# Editing a nanobody against a bacterial thioredoxin-dependent peroxiredoxin

Target peroxiredoxin: MLKPGDPAPDFELPNADFEVTRLADFTGEKNLVLYFYPKDDTPGCTIEALEFSDLLDEFEKLDTDIVGVSRDNCLSHGNFRDKHGLTIRLVSDIDGTLCEDYFVWREKEAHGEKRMGILRSTFIIDKAGKIAHAIYDVKPK

Starting nanobody, numbered sequentially along its chain: QVQLVESGGGLVQPGRSLRLSCAASGYSGIILLMAWYRQAPGKQRELVASILLEEFQQYADSVKGRFTISRDNGKNTVYLQMNSLKPEDTAVYYCNVNNRTYWGQGTQVTVSS

Folding the sequences together gives this model.
Amino acid sequence: MLKPGDPAPDFELPNADFEVTRLADFTGEKNLVLYFYPKDDTPGCTIEALEFSDLLDEFEKLDTDIVGVSRDNCLSHGNFRDKHGLTIRLVSDIDGTLCEDYFVWREKEAHGEKRMGILRSTFIIDKAGKIAHAIYDVKPK
Amino acid sequence: QVQLVESGGGLVQPGRSLRLSCAASGYSGIILLMAWYRQAPGKQRELVASILLEEFQQYADSVKGRFTISRDNGKNTVYLQMNSLKPEDTAVYYCNVNNRTYWGQGTQVTVSS
């Protein structure tokens, strides 16, 4: 599991506008909130994305950008963003490599069944590219 | 419905300390920002301290170095440790979550010799 002081695992992933977003886009310039959520356009994930979007000004005061990660494709991210008016960036981890590098691809149990999924988690990466804070198993509601 | 319950206020002499707590319940969603505000008689409510994502803390200049904000995510509880209290800290203290417009009754802090 990632802890404060660890180097943040690198990424280069497409976003909802079909452009590449990289960790290097932030290193040396801004802090980054990188948060992982299970799936576009589900109730808990929608509430979380809206809460981050509603507080974007507070993050900007702290020289901090926000990027959301799920395994949904770029088209799904675009529809999710546009449907809800989200103001944060979303990137597609189609093959799940970023989720695995952050230790958020976990066995989960729902309705008596076990399956792999994204453990809702939030990370703060400082301007030096190191993990400043890691919050695993964030529970909405 | 969201409920905010502040506690820990009281009457203390200058230079003493108090620890405030606020429990948030009934909030639908994720609490990203918790904050303490205060309001003295005849004045506007002002931000005292805030904590964003358990990591980023901000303080009003008048309390910087004397007050410390913290939170307990397991209980959605925010705390304000108030050291070296001054008469000008006298106010009703309120907590707030995610910059929403609902408030509790607050807790009175009175600093007087």
């Amino acid at each position: 599991m990632l802890k404060p002081g660890d180097p943040a695992p690198d990424f280069e992933l497409p976003n909802a506008d079909f452009e590449v977003t990289r960790l290097a886009d932030f290193t040396g310039e801004k802090n980054l909130v990188l948060y992982f959520y299970p799936k576009d356009d589900t109730p808990g994930c929608t509430i979380e994305a809206l809460e981050f979007s509603d507080l974007l000004d507070e993050f900007e005061k702290l020289d901090t950008d926000i990027v959301g990660v799920s395994r949904d494709n770029c088209l799904s991210h675009g529809n999710f963003r546009d449907k809800h008016g989200l103001t944060i960036r979303l990137v597609s981890d189609i093959d799940g490599t970023l989720c695995e590098d952050y230790f958020v691809w976990r066995e989960k149990e729902a309705h008596g069944e076990k399956r792999m999924g994204i453990l809702r988690s939030t990370f703060i990466i400082d301007k030096a590219g190191k993990i400043a804070h890691a919050i695993y198993d964030v529970k909405p509601k | 419905q969201v409920q905010l319950v502040e506690s820990g206020g009281g009457l203390v002499q200058p230079g003493r300390s108090l620890r405030l707590s606020c429990a948030a319940s009934g909030y639908s969603g994720i609490i990203l920002l918790m904050a303490w505000y205060r309001q003295a008689p005849g004045k506007q409510r002002e931000l005292v301290a805030s904590i964003l994502l358990e990591e980023f803390q901000q303080y009003a200049d008048s309390v910087k170095g004397r007050f410390t904000i913290s939170r307990d995510n397991g209980k959605n509880t925010v705390y304000l440790q108030m050291n070296s209290l001054k008469p000008e800290d006298t106010a009703v203290y309120y907590c707030n979550v995610n910059n929403r417009t609902y408030w509790g009754q607050g807790t009175q802090v009175t600093v007087s010799s």

All structures and outcomes here are computed, not measured: each effect comes from comparing predicted interfaces.

## 1. I30K

The starting nanobody is our template. Its I30, in CDR1, rests against target E48, V138 and P140 and makes a backbone hydrogen bond to target E51. Does I30K give the target a stronger predicted partner?

Prediction: No, a far weaker one. No reliable pose emerges. Lysine's charge may be unwelcome beside the nonpolar valine and proline.

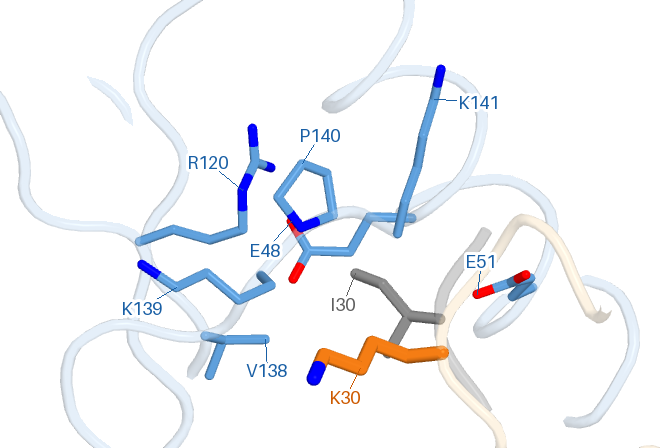
I30K, old side chain gray and new orange, with target residues including E48, E51, V138 and P140 in blue. Dashes in these pictures mark polar contacts in a single prediction; the text goes by what most predictions agree on, which may be fewer bonds.

## 2. I30F

If you replaced that same isoleucine with phenylalanine, what would you anticipate for binding?

Prediction: A large decline. The binder shifts, F30 meets target I135 instead, and binder Y27 and L32 lose target E51. The rearrangement may be the cost, though it does not prove the ring cannot fit.

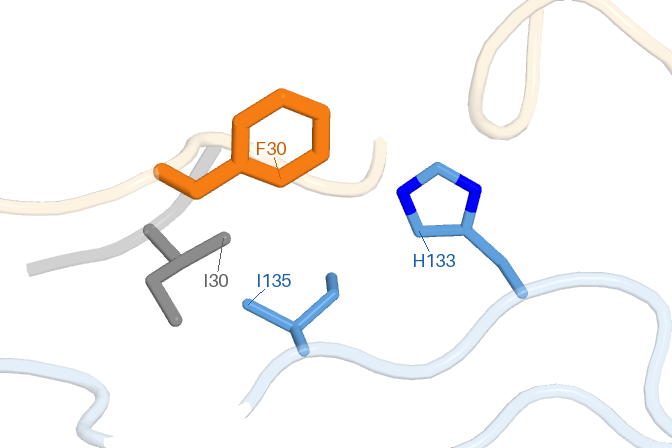
I30F near target H133 and I135, with the old binder laid onto the new pose.

## 3. Q57T

Binder Q57, in CDR2, makes no lasting target contact. You need a binder at least as good as the template. Does Q57T clear that bar?

Prediction: Yes, and surpasses it, becoming the template. T57 makes no lasting contact either, so the contacts leave this gain unexplained.

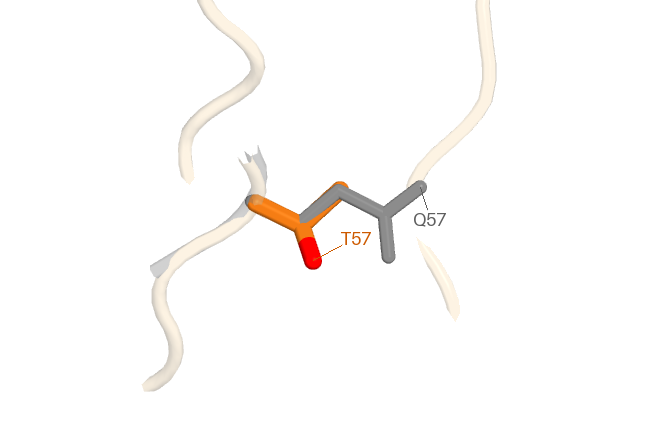
Q57T, with no target residue close enough to draw.

## 4. G29I+L53D

Binder G29 hydrogen-bonds to target K141, backbone to backbone, while binder L53 nestles among target V33, F52, F59, T122 and I124. Does G29I+L53D make a stronger modelled partner?

Prediction: No, a far weaker one, without a trustworthy pose. Burying aspartate in a greasy pocket is probably costly, and isoleucine may strain a backbone suited to glycine. Either or both could be responsible.

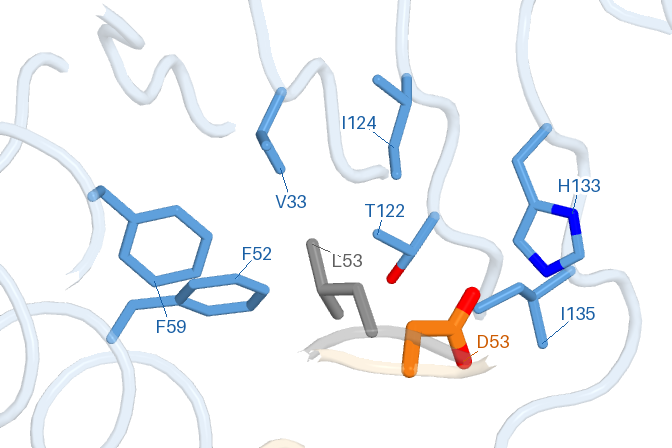
L53D laid onto the earlier pose, among target residues including V33, F52, F59 and I124.

## 5. Q58G

Binder Q58, in CDR2, only grazes target L62. What would you expect from Q58G?

Prediction: A large decline. G58 brushes target K61 and L62, but the pose moves, breaking CDR1's hydrogen bonds from Y27 to target E51 and G29 to target K141. Glycine's flexibility may unsettle the binder, since the small local contact explains little.

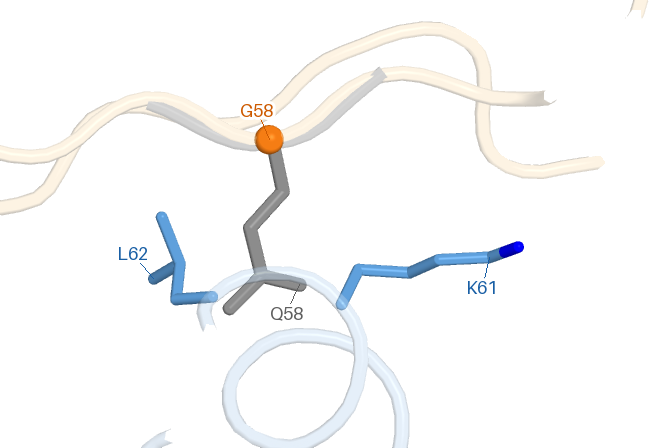
Q58G near target K61 and L62, with the old binder laid onto the new pose.

## 6. L32N

Binder L32, in CDR1, lies against E51, F52 and L55 on a target helix. Is L32N at least as good as the template?

Prediction: No, it falls far short. N32 keeps only target F52. A small polar amide probably covers this largely hydrophobic surface poorly.

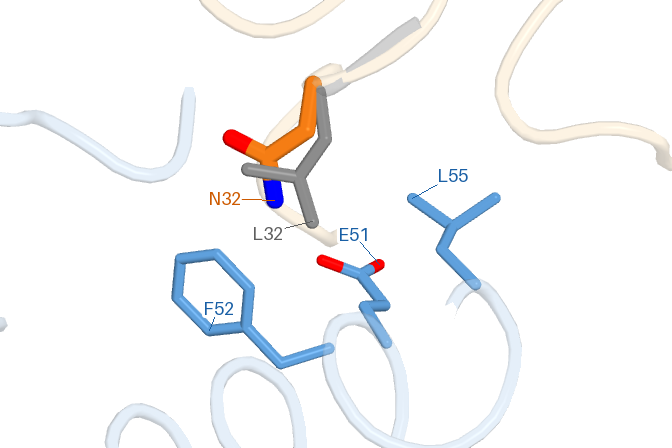
L32N beside target E51, F52 and L55.

## 7. Y27W

Binder Y27 leans on target E51 and hydrogen-bonds to it. Does Y27W give a stronger predicted partner?

Prediction: No, a weaker one. W27 only skims target E51 and K141, and the hydrogen bond is gone. Tryptophan apparently cannot stand in for tyrosine's hydroxyl-bearing ring.

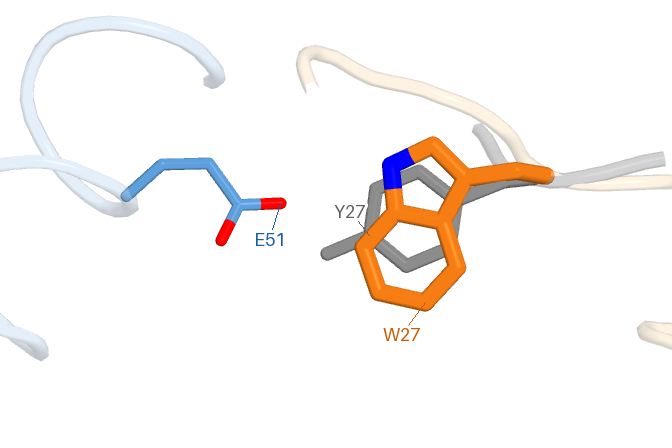
Y27W beside target E51.

## 8. E55I

Binder E55, in CDR2, sits against the target's strand residues I124 and H133. What would you anticipate from E55I?

Prediction: An improvement, and this mutant becomes the template. I55 touches the same residues, so the gain probably comes from placing a nonpolar side chain where a charge was partly covered.

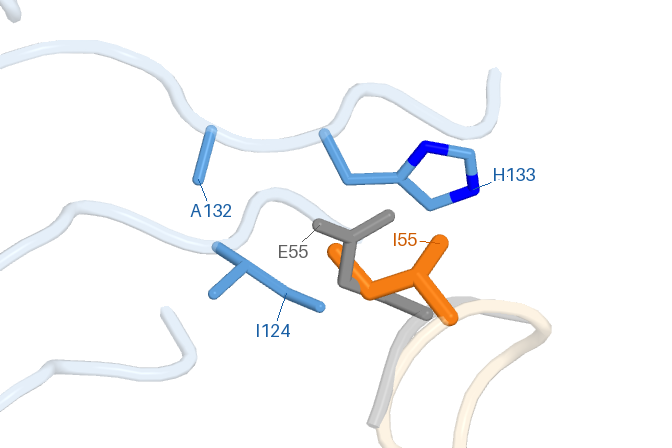
E55I beside target I124, A132 and H133.

## 9. Y27S+L33I

Binder Y27 hydrogen-bonds to target E51, and binder L33 contacts target L55 and E58. Does Y27S+L33I at least equal the template?

Prediction: No, it falls far short. S27 loses the bond and merely grazes target K141. I33 keeps its partners, while binder L52 loses target E58 and binder R100 gains a salt bridge to target E51. The missing tyrosine is a plausible cause, as in mutant 7, but L33I may contribute.

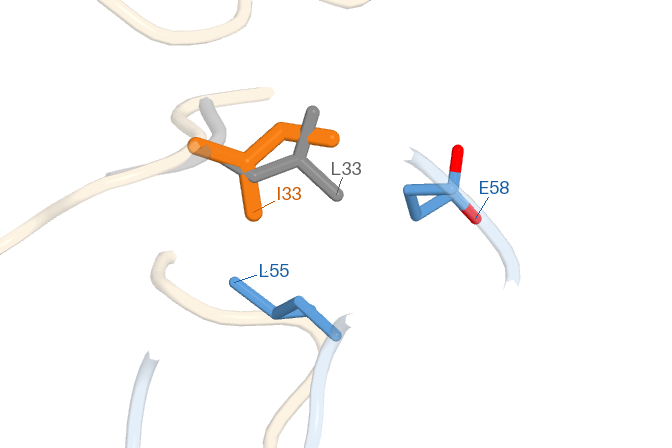
L33I beside target L55 and E58.

## 10. I30F+N99G

Binder I30 still meets target E48, E51, V138 and P140. Binder N99, in CDR3, touches target L55 and hydrogen-bonds to target E58. Does I30F+N99G make a stronger modelled partner?

Prediction: No, a roughly equivalent one, so the template stays. F30 keeps isoleucine's contacts and adds target I47, R120 and K139, while G99 lets go of the target. The ring can fit, then, and gains may offset losses. The template has also changed since mutant 2, so N99G cannot be credited with the difference.

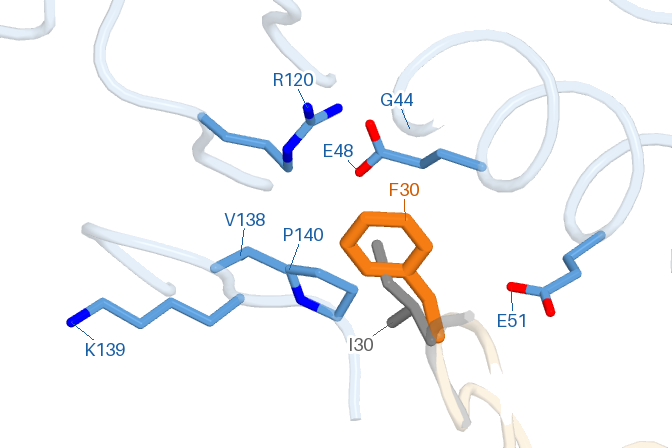
I30F among target residues including E48, R120, V138 and P140.

## 11. E54L

Binder E54, in CDR2, hydrogen-bonds to target H133 and lies against it and target I135. What would you expect from E54L?

Prediction: A decline. L54 makes only glancing contact with target H133. Leucine cannot hydrogen-bond through its side chain, which probably explains the loss.

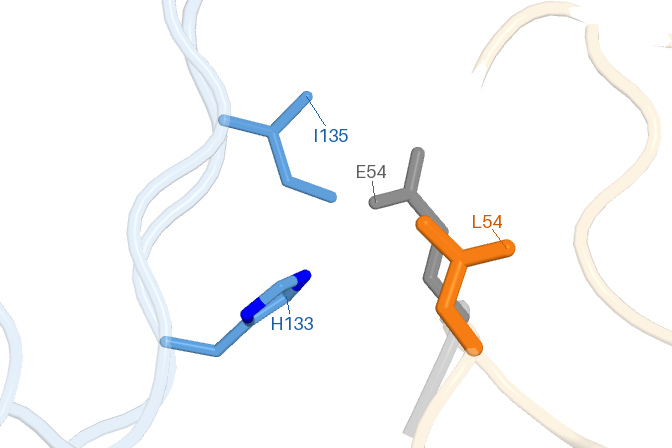
E54L beside target H133 and I135.

## 12. N99I

Binder N99 touches target L55 and hydrogen-bonds to target E58. Does N99I meet the template's standard?

Prediction: Yes, it about matches it, and the template stays. I99 rests against both residues without the hydrogen bond, while binder L33 and L52 lose target E58. Nonpolar contact may make up for these losses.

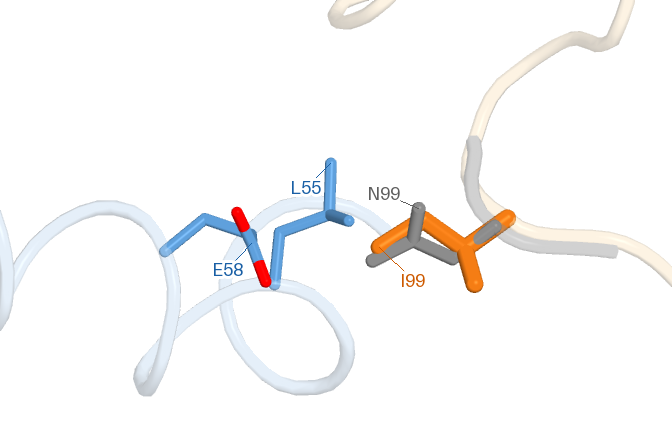
N99I beside target L55 and E58.

## 13. S28I+F56L

Binder S28 lightly touches target I47, E51 and K141, and binder F56 sits against target L62 and I124. Does S28I+F56L give a stronger predicted partner?

Prediction: Yes, a stronger one, and both edits enter the template. I28 brushes target I47 and E51, L56 keeps both partners, and binder Q58 settles against target L62. Leucine may fit more comfortably, or isoleucine may add nonpolar cover; neither edit is tested alone.

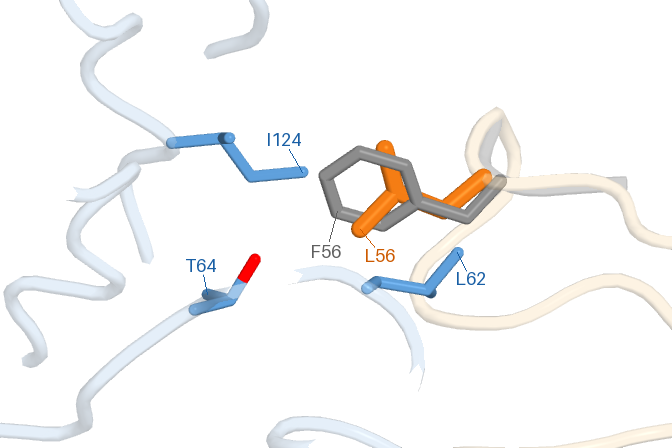
F56L beside target L62, T64 and I124.

## 14. E54D

Binder E54 hydrogen-bonds to target H133 and also touches target I135. What would you anticipate from E54D?

Prediction: Essentially no change, so E54 stays. D54 loses target I135 but keeps the bond to H133. Alongside mutant 11, this suggests the hydrogen bond matters more than side-chain length.

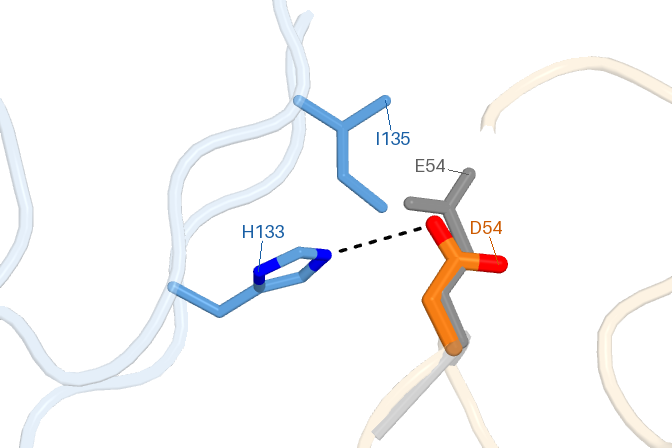
E54D beside target H133 and I135.

## 15. I28V

Binder I28 just reaches target I47 and E51. Is I28V at least as good as the template?

Prediction: Yes, it about matches it, and I28 stays. V28 grazes the same residues plus target K141. With such light contact, one methyl group probably matters little.

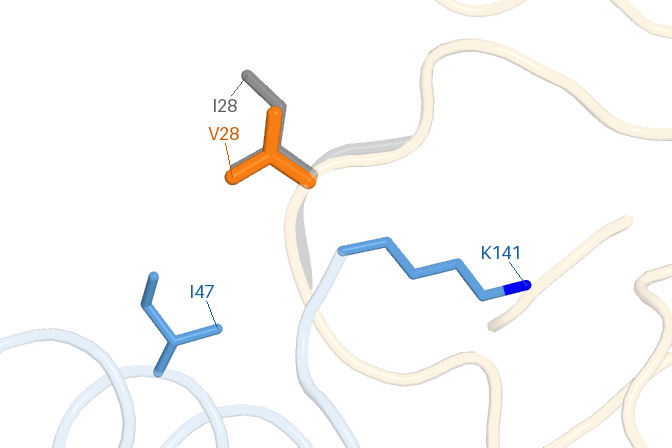
I28V near target I47 and K141.

## 16. I55V

Binder I55 rests on target I124 and H133. Does I55V make a stronger modelled partner?

Prediction: No, a roughly equivalent one, so I55 stays. V55 keeps target H133 but loses I124, and binder E54 packs less against H133. Being nonpolar seems to count for more here than reach.

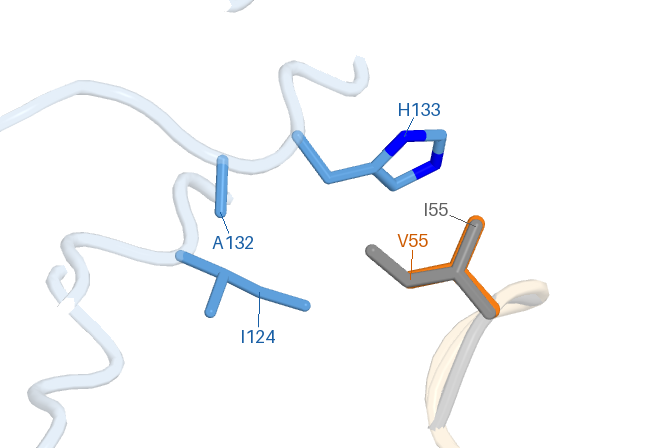
I55V beside target I124, A132 and H133.

## What the predictions favor

The best design is mutant 13, carrying S28I+E55I+F56L+Q57T. Its interface is confidently modelled, and it is predicted to bind far better than the start.

Final nanobody: QVQLVESGGGLVQPGRSLRLSCAASGYIGIILLMAWYRQAPGKQRELVASILLEILTQYADSVKGRFTISRDNGKNTVYLQMNSLKPEDTAVYYCNVNNRTYWGQGTQVTVSS

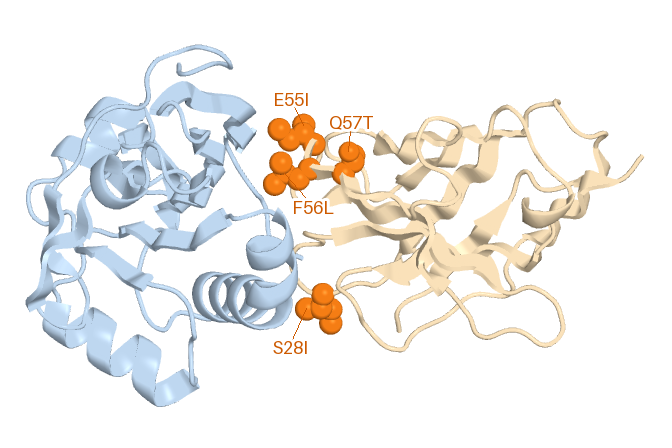
The final complex, target pale blue and binder pale orange, with side chains that differ from the start as orange spheres.

The predictions favor a hydrophobic center. Binder L32 covers target F52 and L55, flanked by binder L33, while binder L53 fills the pocket formed by target V33, F52, F59, T122 and I124. Nearby, they favor isoleucine or valine at binder 55, with leucine at 56 in the best design. Isoleucine is the dependable choice at binder 30, facing target V138 and P140; phenylalanine there gives mixed results.

Polar contacts ring this center. The predictions favor tyrosine at binder 27 for target E51 and an acidic side chain at binder 54 for target H133. The best design also keeps binder G29's backbone bond to target K141 and binder R100's salt bridge to target D54. Threonine is favored at binder 57 despite making no steady contact, and positions 28 and 99 allow some variation.

The changes to avoid in the binder are lysine at 30, asparagine at 32, glycine at 58, losing the hydrogen bonds at 27 or 54, and pairing a bulky residue at 29 with a charge at 53.